# Substitutions in a helical minibinder against ribosomal protein bL21

The starting design is an 82-residue minibinder that lays its second and third helices across a largely β-stranded surface of bL21, a protein of the large ribosomal subunit. All structures and binding effects described here are calculated, not measured.

Target: MFAVIEANGKQIRVQEGDVLRLDRVTGGADQEVVFDRVLFAHDGNDFLAGSPLVQNATVTARILRQAKGRKVMVFHYKPKKRIRKRYGHRQPVTELRIEKIALS

Starting design: DIEEELEELIRELVEETVEEGIEKGMSDSEIIERTLMRVFEFLQQYIDLPGFRALLIKLMKKAYKLIKKKLEEYEAWKKAHQ

Backbone model:
């Protein structure tokens, strides 16, 4: 069984038990989050396609932590030549566990 | 036409992936979900196309129908060789 949800303009495949990193989702650690934008799914027997969303479908997740994502290296140029000073820019991310996929 | 090109590539991917699953002795459900995941992963490289959400749903529906058709063809072949 899997579902594909839409979150932050992306299509994300989820299965129960998955640990995912998504762009920042509001909430504190151990808080439950419900995703209700399911684009399509397979429940083990049938394929469910959205038009554009699958009705009565939800994905429940639990926030594990709020973190910073992958660093994007920014190279600051100094006039005399260069200094190997790198500033990481990290986008906020939320780590979640997928706990339940409810396909009605 | 990009949709037509993607449909042809998806057909090839589905045929290869379903055949692999049959050879590995997977159940129909396992083959369907594995093949759908492979098609979904393939289509992610086109995420920047305008209207990608609708295209994705449409192509995933077509992939599902093709997987089902291929599994039915295999069952018919299997019965013919009993």
């Amino acid at each position: 069984m899997f579902a594909v949800i839409e979150a932050n303009g992306k299509q994300i495949r989820v299965q129960e038990g998955d640990v995912l990193r998504l762009d920042r989702v509001t909430g504190g650690a151990d808080q439950e989050v419900v995703f209700d934008r399911v684009l399509f799914a397979h429940d083990g027997n049938d394929f469910l396609a959205g038009s554009p969303l699958v009705q009565n479908a939800t994905v429940t997740a639990r926030i594990l932590r709020q973190a910073k994502g992958r660093k994007v290296m920014v190279f600051h140029y100094k006039p005399k030549k260069r200094i190997r000073k790198r500033y990481g820019h990290r986008q906020p991310v939320t780590e979640l566990r997928i706990e339940k996929i409810a396909l009605s | 036409d990009i949709e037509e090109e993607l449909e042809e590539l998806i057909r090839e991917l589905v045929e290869e992936t379903v055949e692999e699953g049959i050879e590995k002795g997977m159940s129909d459900s396992e083959i369907i979900e594995r093949t759908l995941m492979r098609v979904f992963e393939f289509l992610q490289q086109y995420i920047d196309l305008p209207g990608f959400r609708a295209l994705l749903i449409k192509l995933m529906k077509k992939a599902y129908k093709l997987i089902k058709k291929k599994l039915e063809e295999y069952e018919a072949w299997k019965k013919a060789h009993q």

From helix 2, binder Leu36 and Phe40 cover a hydrophobic patch that includes target Phe2, Val4, Phe40 and Phe47, while binder Ser29 and Glu33 hydrogen-bond to the target backbone. From helix 3, binder Leu56, Ile57, Met60 and Tyr64 rest against target Leu39, Phe40 and Phe47. Each design below is built on, and compared with, the best one so far, called the template.

## I47F + K61I + Y64L

Together, I47F, K61I and Y64L give a large predicted loss. In the template, binder Lys61 and Tyr64 both lie against target Phe47, and the binder's loop residue Ile47 just grazes target Gln11. The variant cannot be placed reliably on the target, so its contacts are unknown and no single substitution can be blamed.

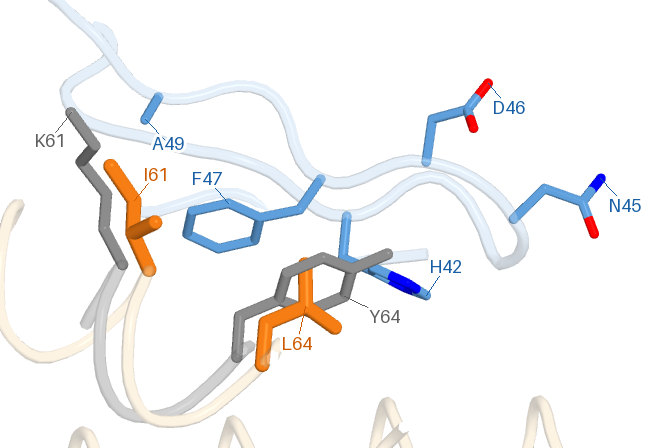
K61I and Y64L near target His42, Phe47 and Ala49, with old side chains in gray, new ones in orange and target residues in blue. Here and below, any dashes link polar atoms that lie close in one sampled model; the discussion ignores those that don't recur across predictions.

## R53K

R53K is predicted to be neutral. Binder Arg53, on helix 3, forms a salt bridge with target Glu6 and packs against target Leu39 and Pro52, but also sits near the positive target Arg37. Lysine gives up the proline contact while keeping both the attraction and the repulsion, which may be why little changes.

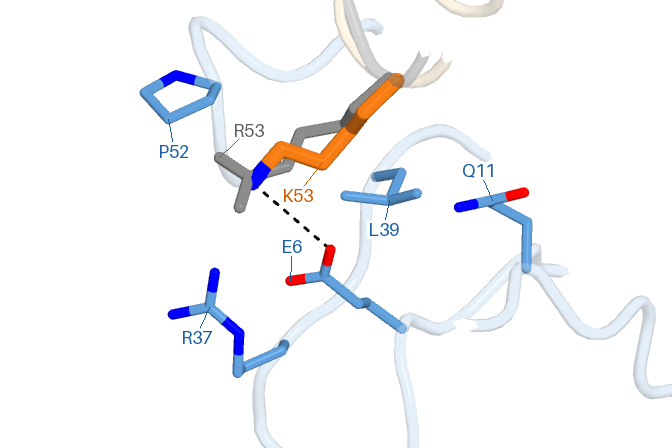
R53K beside target Glu6, Arg37, Leu39 and Pro52.

## R53T

R53T brings a predicted gain. The short, uncharged threonine still touches target Leu39, but loses the salt bridge to target Glu6, the contact with Pro52 and the close approach to Arg37. Read alongside the lysine result, this suggests that a long, positive side chain costs more here than its salt bridge returns. This design becomes the template.

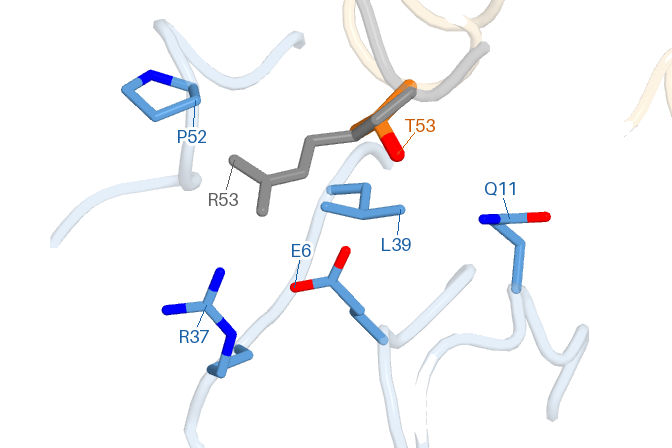
R53T with target Glu6, Arg37, Leu39 and Pro52.

## I32S + M37I + Y64F

The combination I32S + M37I + Y64F is predicted to be beneficial. Binder Ser32 hydrogen-bonds to target His42, where isoleucine only packed. Binder Ile37 keeps methionine's contact with target Arg13 and adds Phe2, and binder Phe64 extends from target Phe47 to His42 and Asp46.

Nearby, binder Glu33 leaves target His42 and hydrogen-bonds to target Gln15, and binder Glu41 gains a salt bridge with target Arg13. Better-matched polar groups and broader packing could both contribute, but the credit cannot be divided. All three substitutions enter the template.

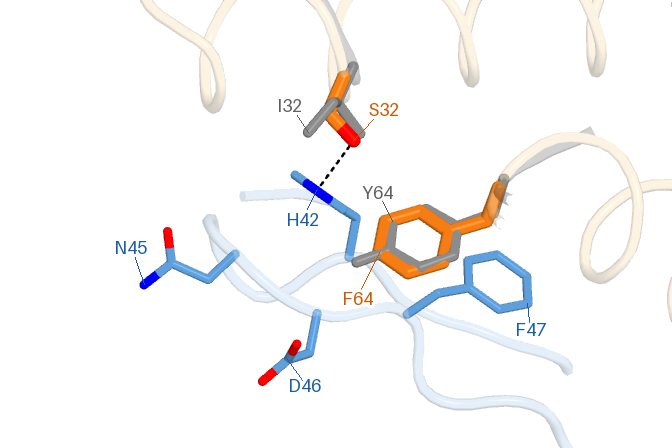
Y64F and I32S around target His42, Asp46 and Phe47.

## K69A

No appreciable change is predicted for K69A. Neither lysine nor alanine at this helix 3 position makes a lasting contact with the target, and the template is kept.

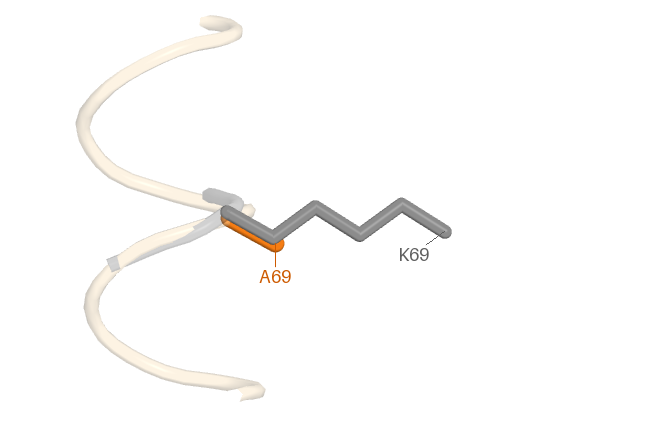
K69A, with no target residue near enough to draw.

## E7R + Q44M + K65E

E7R + Q44M + K65E is expected neither to help nor to hurt. Binder positions 7 and 65 stay clear of the target despite their reversed charges. Binder Met44 packs against target Gln11, which glutamine only brushed, but this brings no evident net benefit, and the set is not adopted.

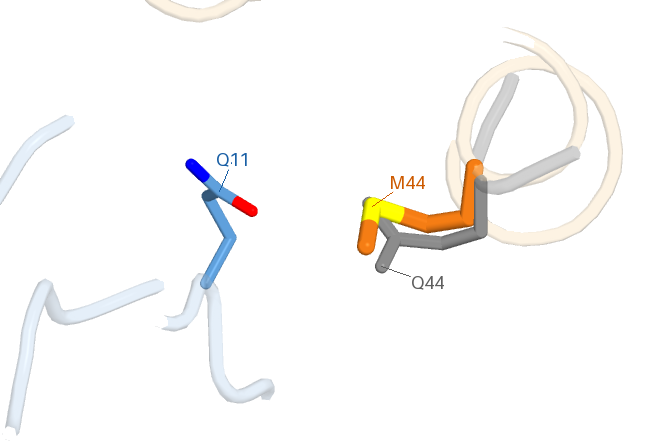
Q44M next to target Gln11.

## D28R

Reversing a charge with D28R is predicted to be neutral. Although it lies on helix 2, binder position 28 has no persistent target partner as either aspartate or arginine. The template stands.

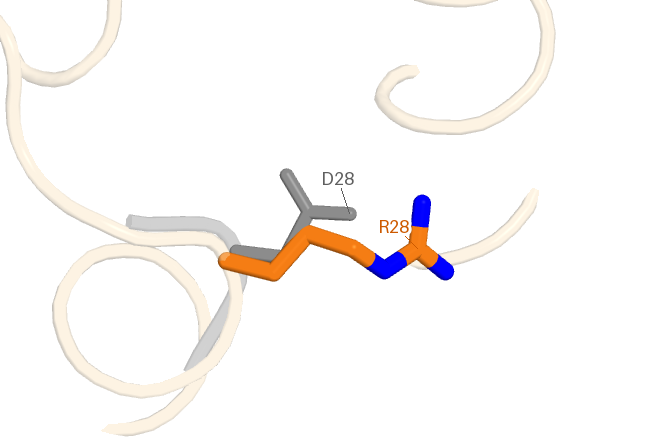
D28R, with no target residue in drawing range.

## E33S + L36Y + K61L

E33S + L36Y + K61L is predicted to be strongly deleterious. Binder Ser33 loses glutamate's contacts with target Met1, Phe2 and Gln15, probably because it is too short. Binder Tyr36 meets the same residues as leucine, while Leu61 keeps target Phe47 but not Ala49.

The binder's Ser29 hydrogen bond and Glu41 salt bridge also disappear. This wider disturbance suggests that helix 2 sits less well, though the cause is not isolated.

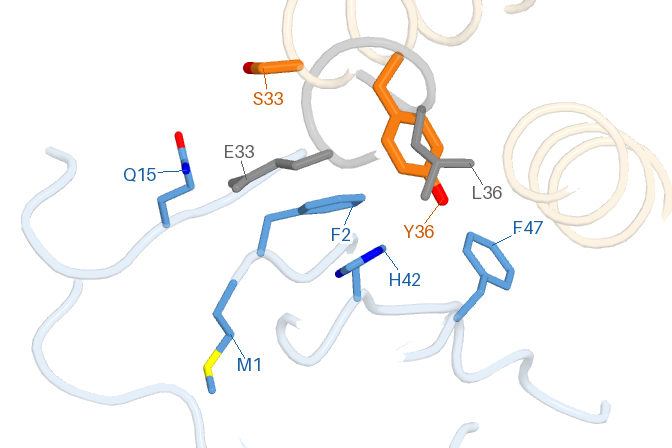
L36Y and E33S facing target Met1, Phe2, Gln15, His42 and Phe47.

## E33H + F40K + F52Y

A large predicted loss follows E33H + F40K + F52Y. No dependable binding pose emerges. In the template, binder Glu33 hydrogen-bonds to the target, Phe52 touches target Gln11, and Phe40 covers target Val4, Gln11, Arg13 and Phe40. Lysine would bring a positive charge onto that partly hydrophobic surface beside an arginine, a plausible liability, although the other substitutions may share the blame.

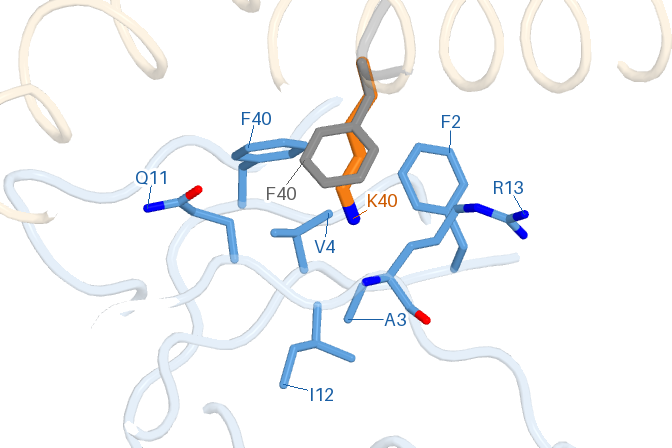
F40K laid onto the template's pose, near target Val4, Gln11, Arg13 and Phe40.

## Q44Y + T53W + I57W

Q44Y + T53W + I57W is expected to hurt severely. In the current template, binder Thr53 hydrogen-bonds to target Gln11 and touches Leu39, binder Ile57 fits against target Leu39, Gly50 and Pro52, and binder Gln44 skims Gln11. Two tryptophans a helical turn apart may overfill this space, but the variant's placement is too uncertain to tell.

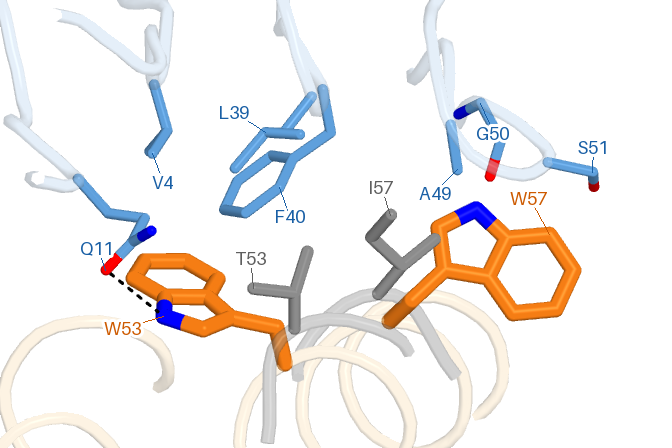
I57W and T53W near target Gln11, Leu39 and Gly50.

## L36F

On its own, L36F produces a large predicted loss. Phenylalanine at this helix 2 position keeps leucine's contacts with target Phe2, His42 and Phe47, and even adds target Phe40. Elsewhere, however, binder Glu33 loses its hydrogen bond to target Gln15, and binder Ile57 loses target Leu39. The larger, rigid ring probably nudges both helices out of place: a residue can touch more of the target while the whole binder fits less well.

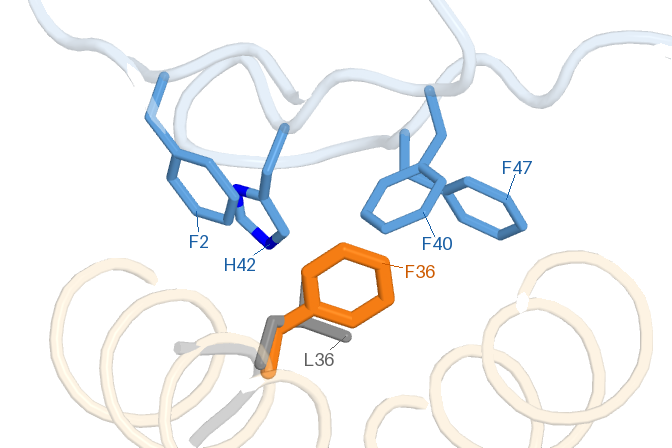
L36F among target Phe2, Phe40, His42 and Phe47.

## S29Y + F40Y + L56V

S29Y + F40Y + L56V is predicted to be deleterious. Binder Tyr29 hydrogen-bonds to the backbone of target Met1 instead of Gly44. Binder Tyr40 exchanges packing on target Gln11 for a hydrogen bond, and the shorter Val56 no longer reaches Gln11.

Binder Glu33, Leu36 and Ile57 also lose target Gln15, Phe47 and Pro52, respectively, although Ile57 picks up Ala49. The new interactions apparently do not repay those surrendered.

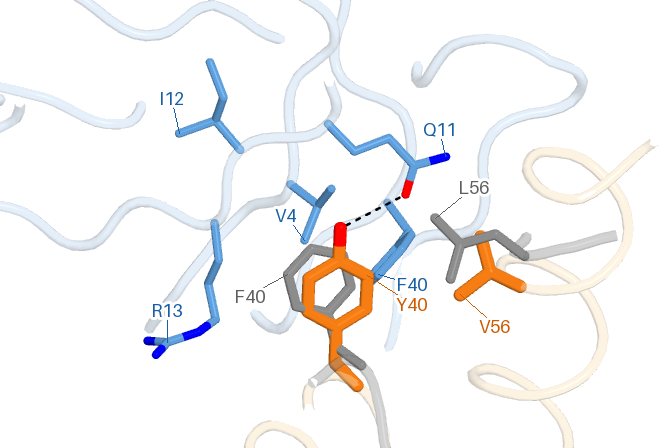
F40Y and L56V by target Val4, Gln11, Arg13 and Phe40.

## K65E

Taken alone, K65E is predicted to be neutral. Binder position 65 has no stable target contact with either charge. The contact between binder Leu36 and target Phe47 drops out of the model without evident cost, and the template is unchanged.

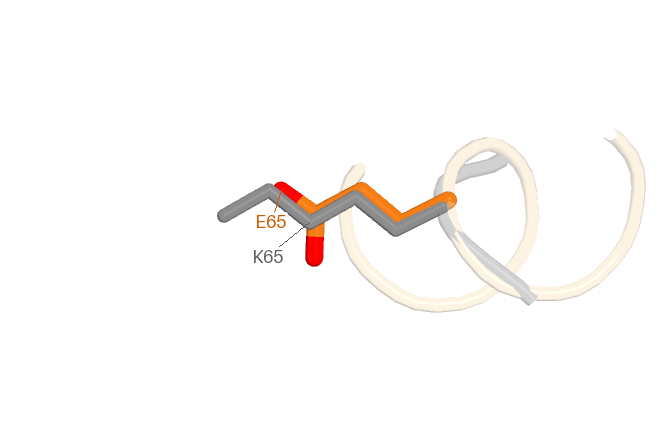
K65E, with no target residue close enough to show.

## L13I + R38G + K61S

Neither a gain nor a loss is predicted for L13I + R38G + K61S. Binder positions 13 and 38 do not engage the target. Binder Ser61 retains target Phe47 and lets go of Ala49, suggesting that lysine's length and charge are dispensable here. The substitutions are not carried forward.

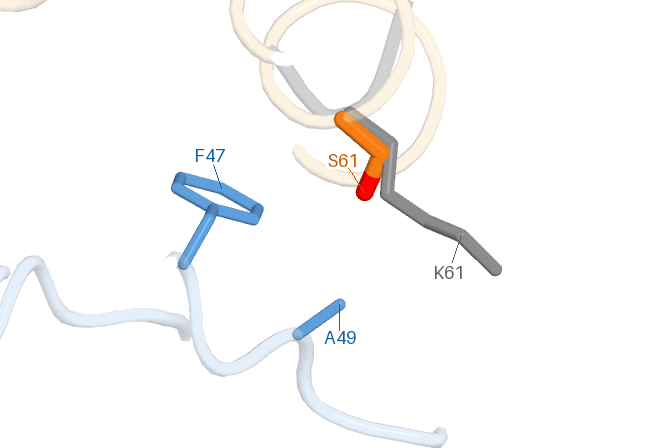
K61S beside target Phe47 and Ala49.

## L9R

L9R is expected to make little difference. Binder position 9, on helix 1, makes no sustained target contact before or after the substitution, and the template remains.

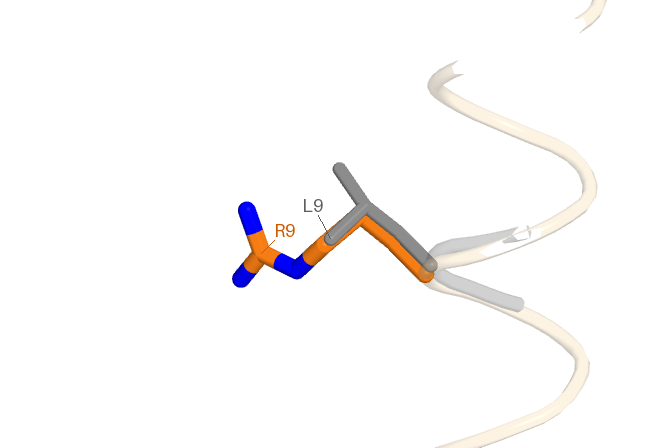
L9R, with no target residue nearby to draw.

## E33D + L36F + K68R

E33D + L36F + K68R is predicted to be highly deleterious. Binder Asp33, one methylene shorter than glutamate, hydrogen-bonds to target His42 instead of Met1 and Gln15. Binder Phe36 keeps leucine's partners, Arg68 loses a marginal contact with target Asn45, and Ser29 no longer bonds to target Gly44. Because L36F alone gives a large predicted loss, this design cannot show what aspartate itself costs.

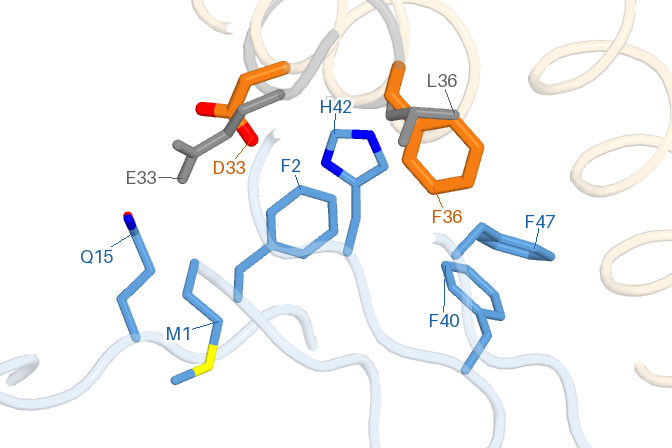
L36F and E33D near target Met1, Phe2, Gln15, His42 and Phe47.

## L36Q + K61R + F64K

The result of L36Q + K61R + F64K is a large predicted loss. All three binder positions pack against target Phe47 in the template, and the variant has no trustworthy pose. Replacing leucine and phenylalanine with polar and charged side chains plausibly strips this aromatic patch of its hydrophobic cover.

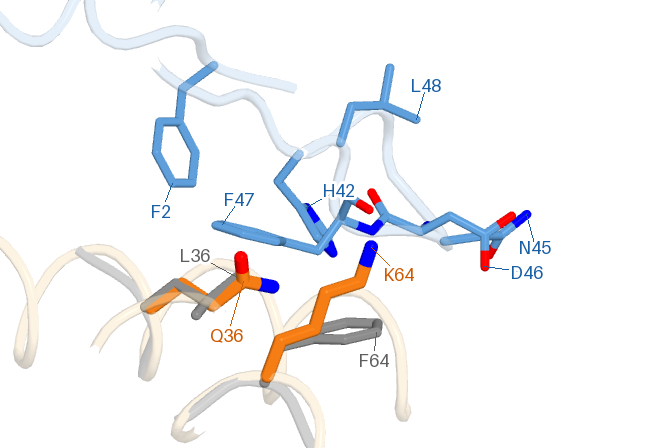
L36Q and F64K laid onto the template's pose, near target Phe2, His42 and Phe47.

## What bL21 asks of a binder

The best design carries I32S + M37I + R53T + Y64F. It represents a predicted gain over the start, and its interface is modelled with confidence.

Final design: DIEEELEELIRELVEETVEEGIEKGMSDSEISERTLIRVFEFLQQYIDLPGFTALLIKLMKKAFKLIKKKLEEYEAWKKAHQ

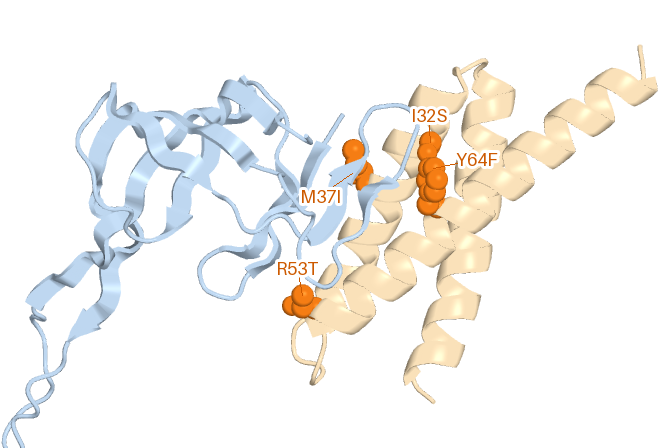
The final complex, with the target in pale blue, the binder in pale orange and the substituted side chains as orange spheres.

The predictions favor a closely fitted hydrophobic center. Binder Leu36, Ile37, Phe40, Leu56, Ile57, Met60 and Phe64 cover target Phe2, Val4, Leu39, Phe40 and Phe47. Size appears to matter most clearly at binder position 36, where leucine is preferred to phenylalanine. At binder position 53, between target Glu6 and Arg37, small neutral threonine is preferred to arginine or lysine.

Around this center, the models favor polar side chains of suitable reach: binder Ser29 to the backbone of target Gly44, Ser32 to target His42, Glu33 to target Met1 and Gln15, and Glu41 to target Arg13. These roles are inferred from contacts and combined substitutions.

The predictions argue against an aromatic ring at binder position 36 and, less directly, against bulk at 53 and 57, shortening Glu33, or placing polar and charged groups at 36, 40 and 64. Changing charges at positions that do not contact the target offers no predicted advantage.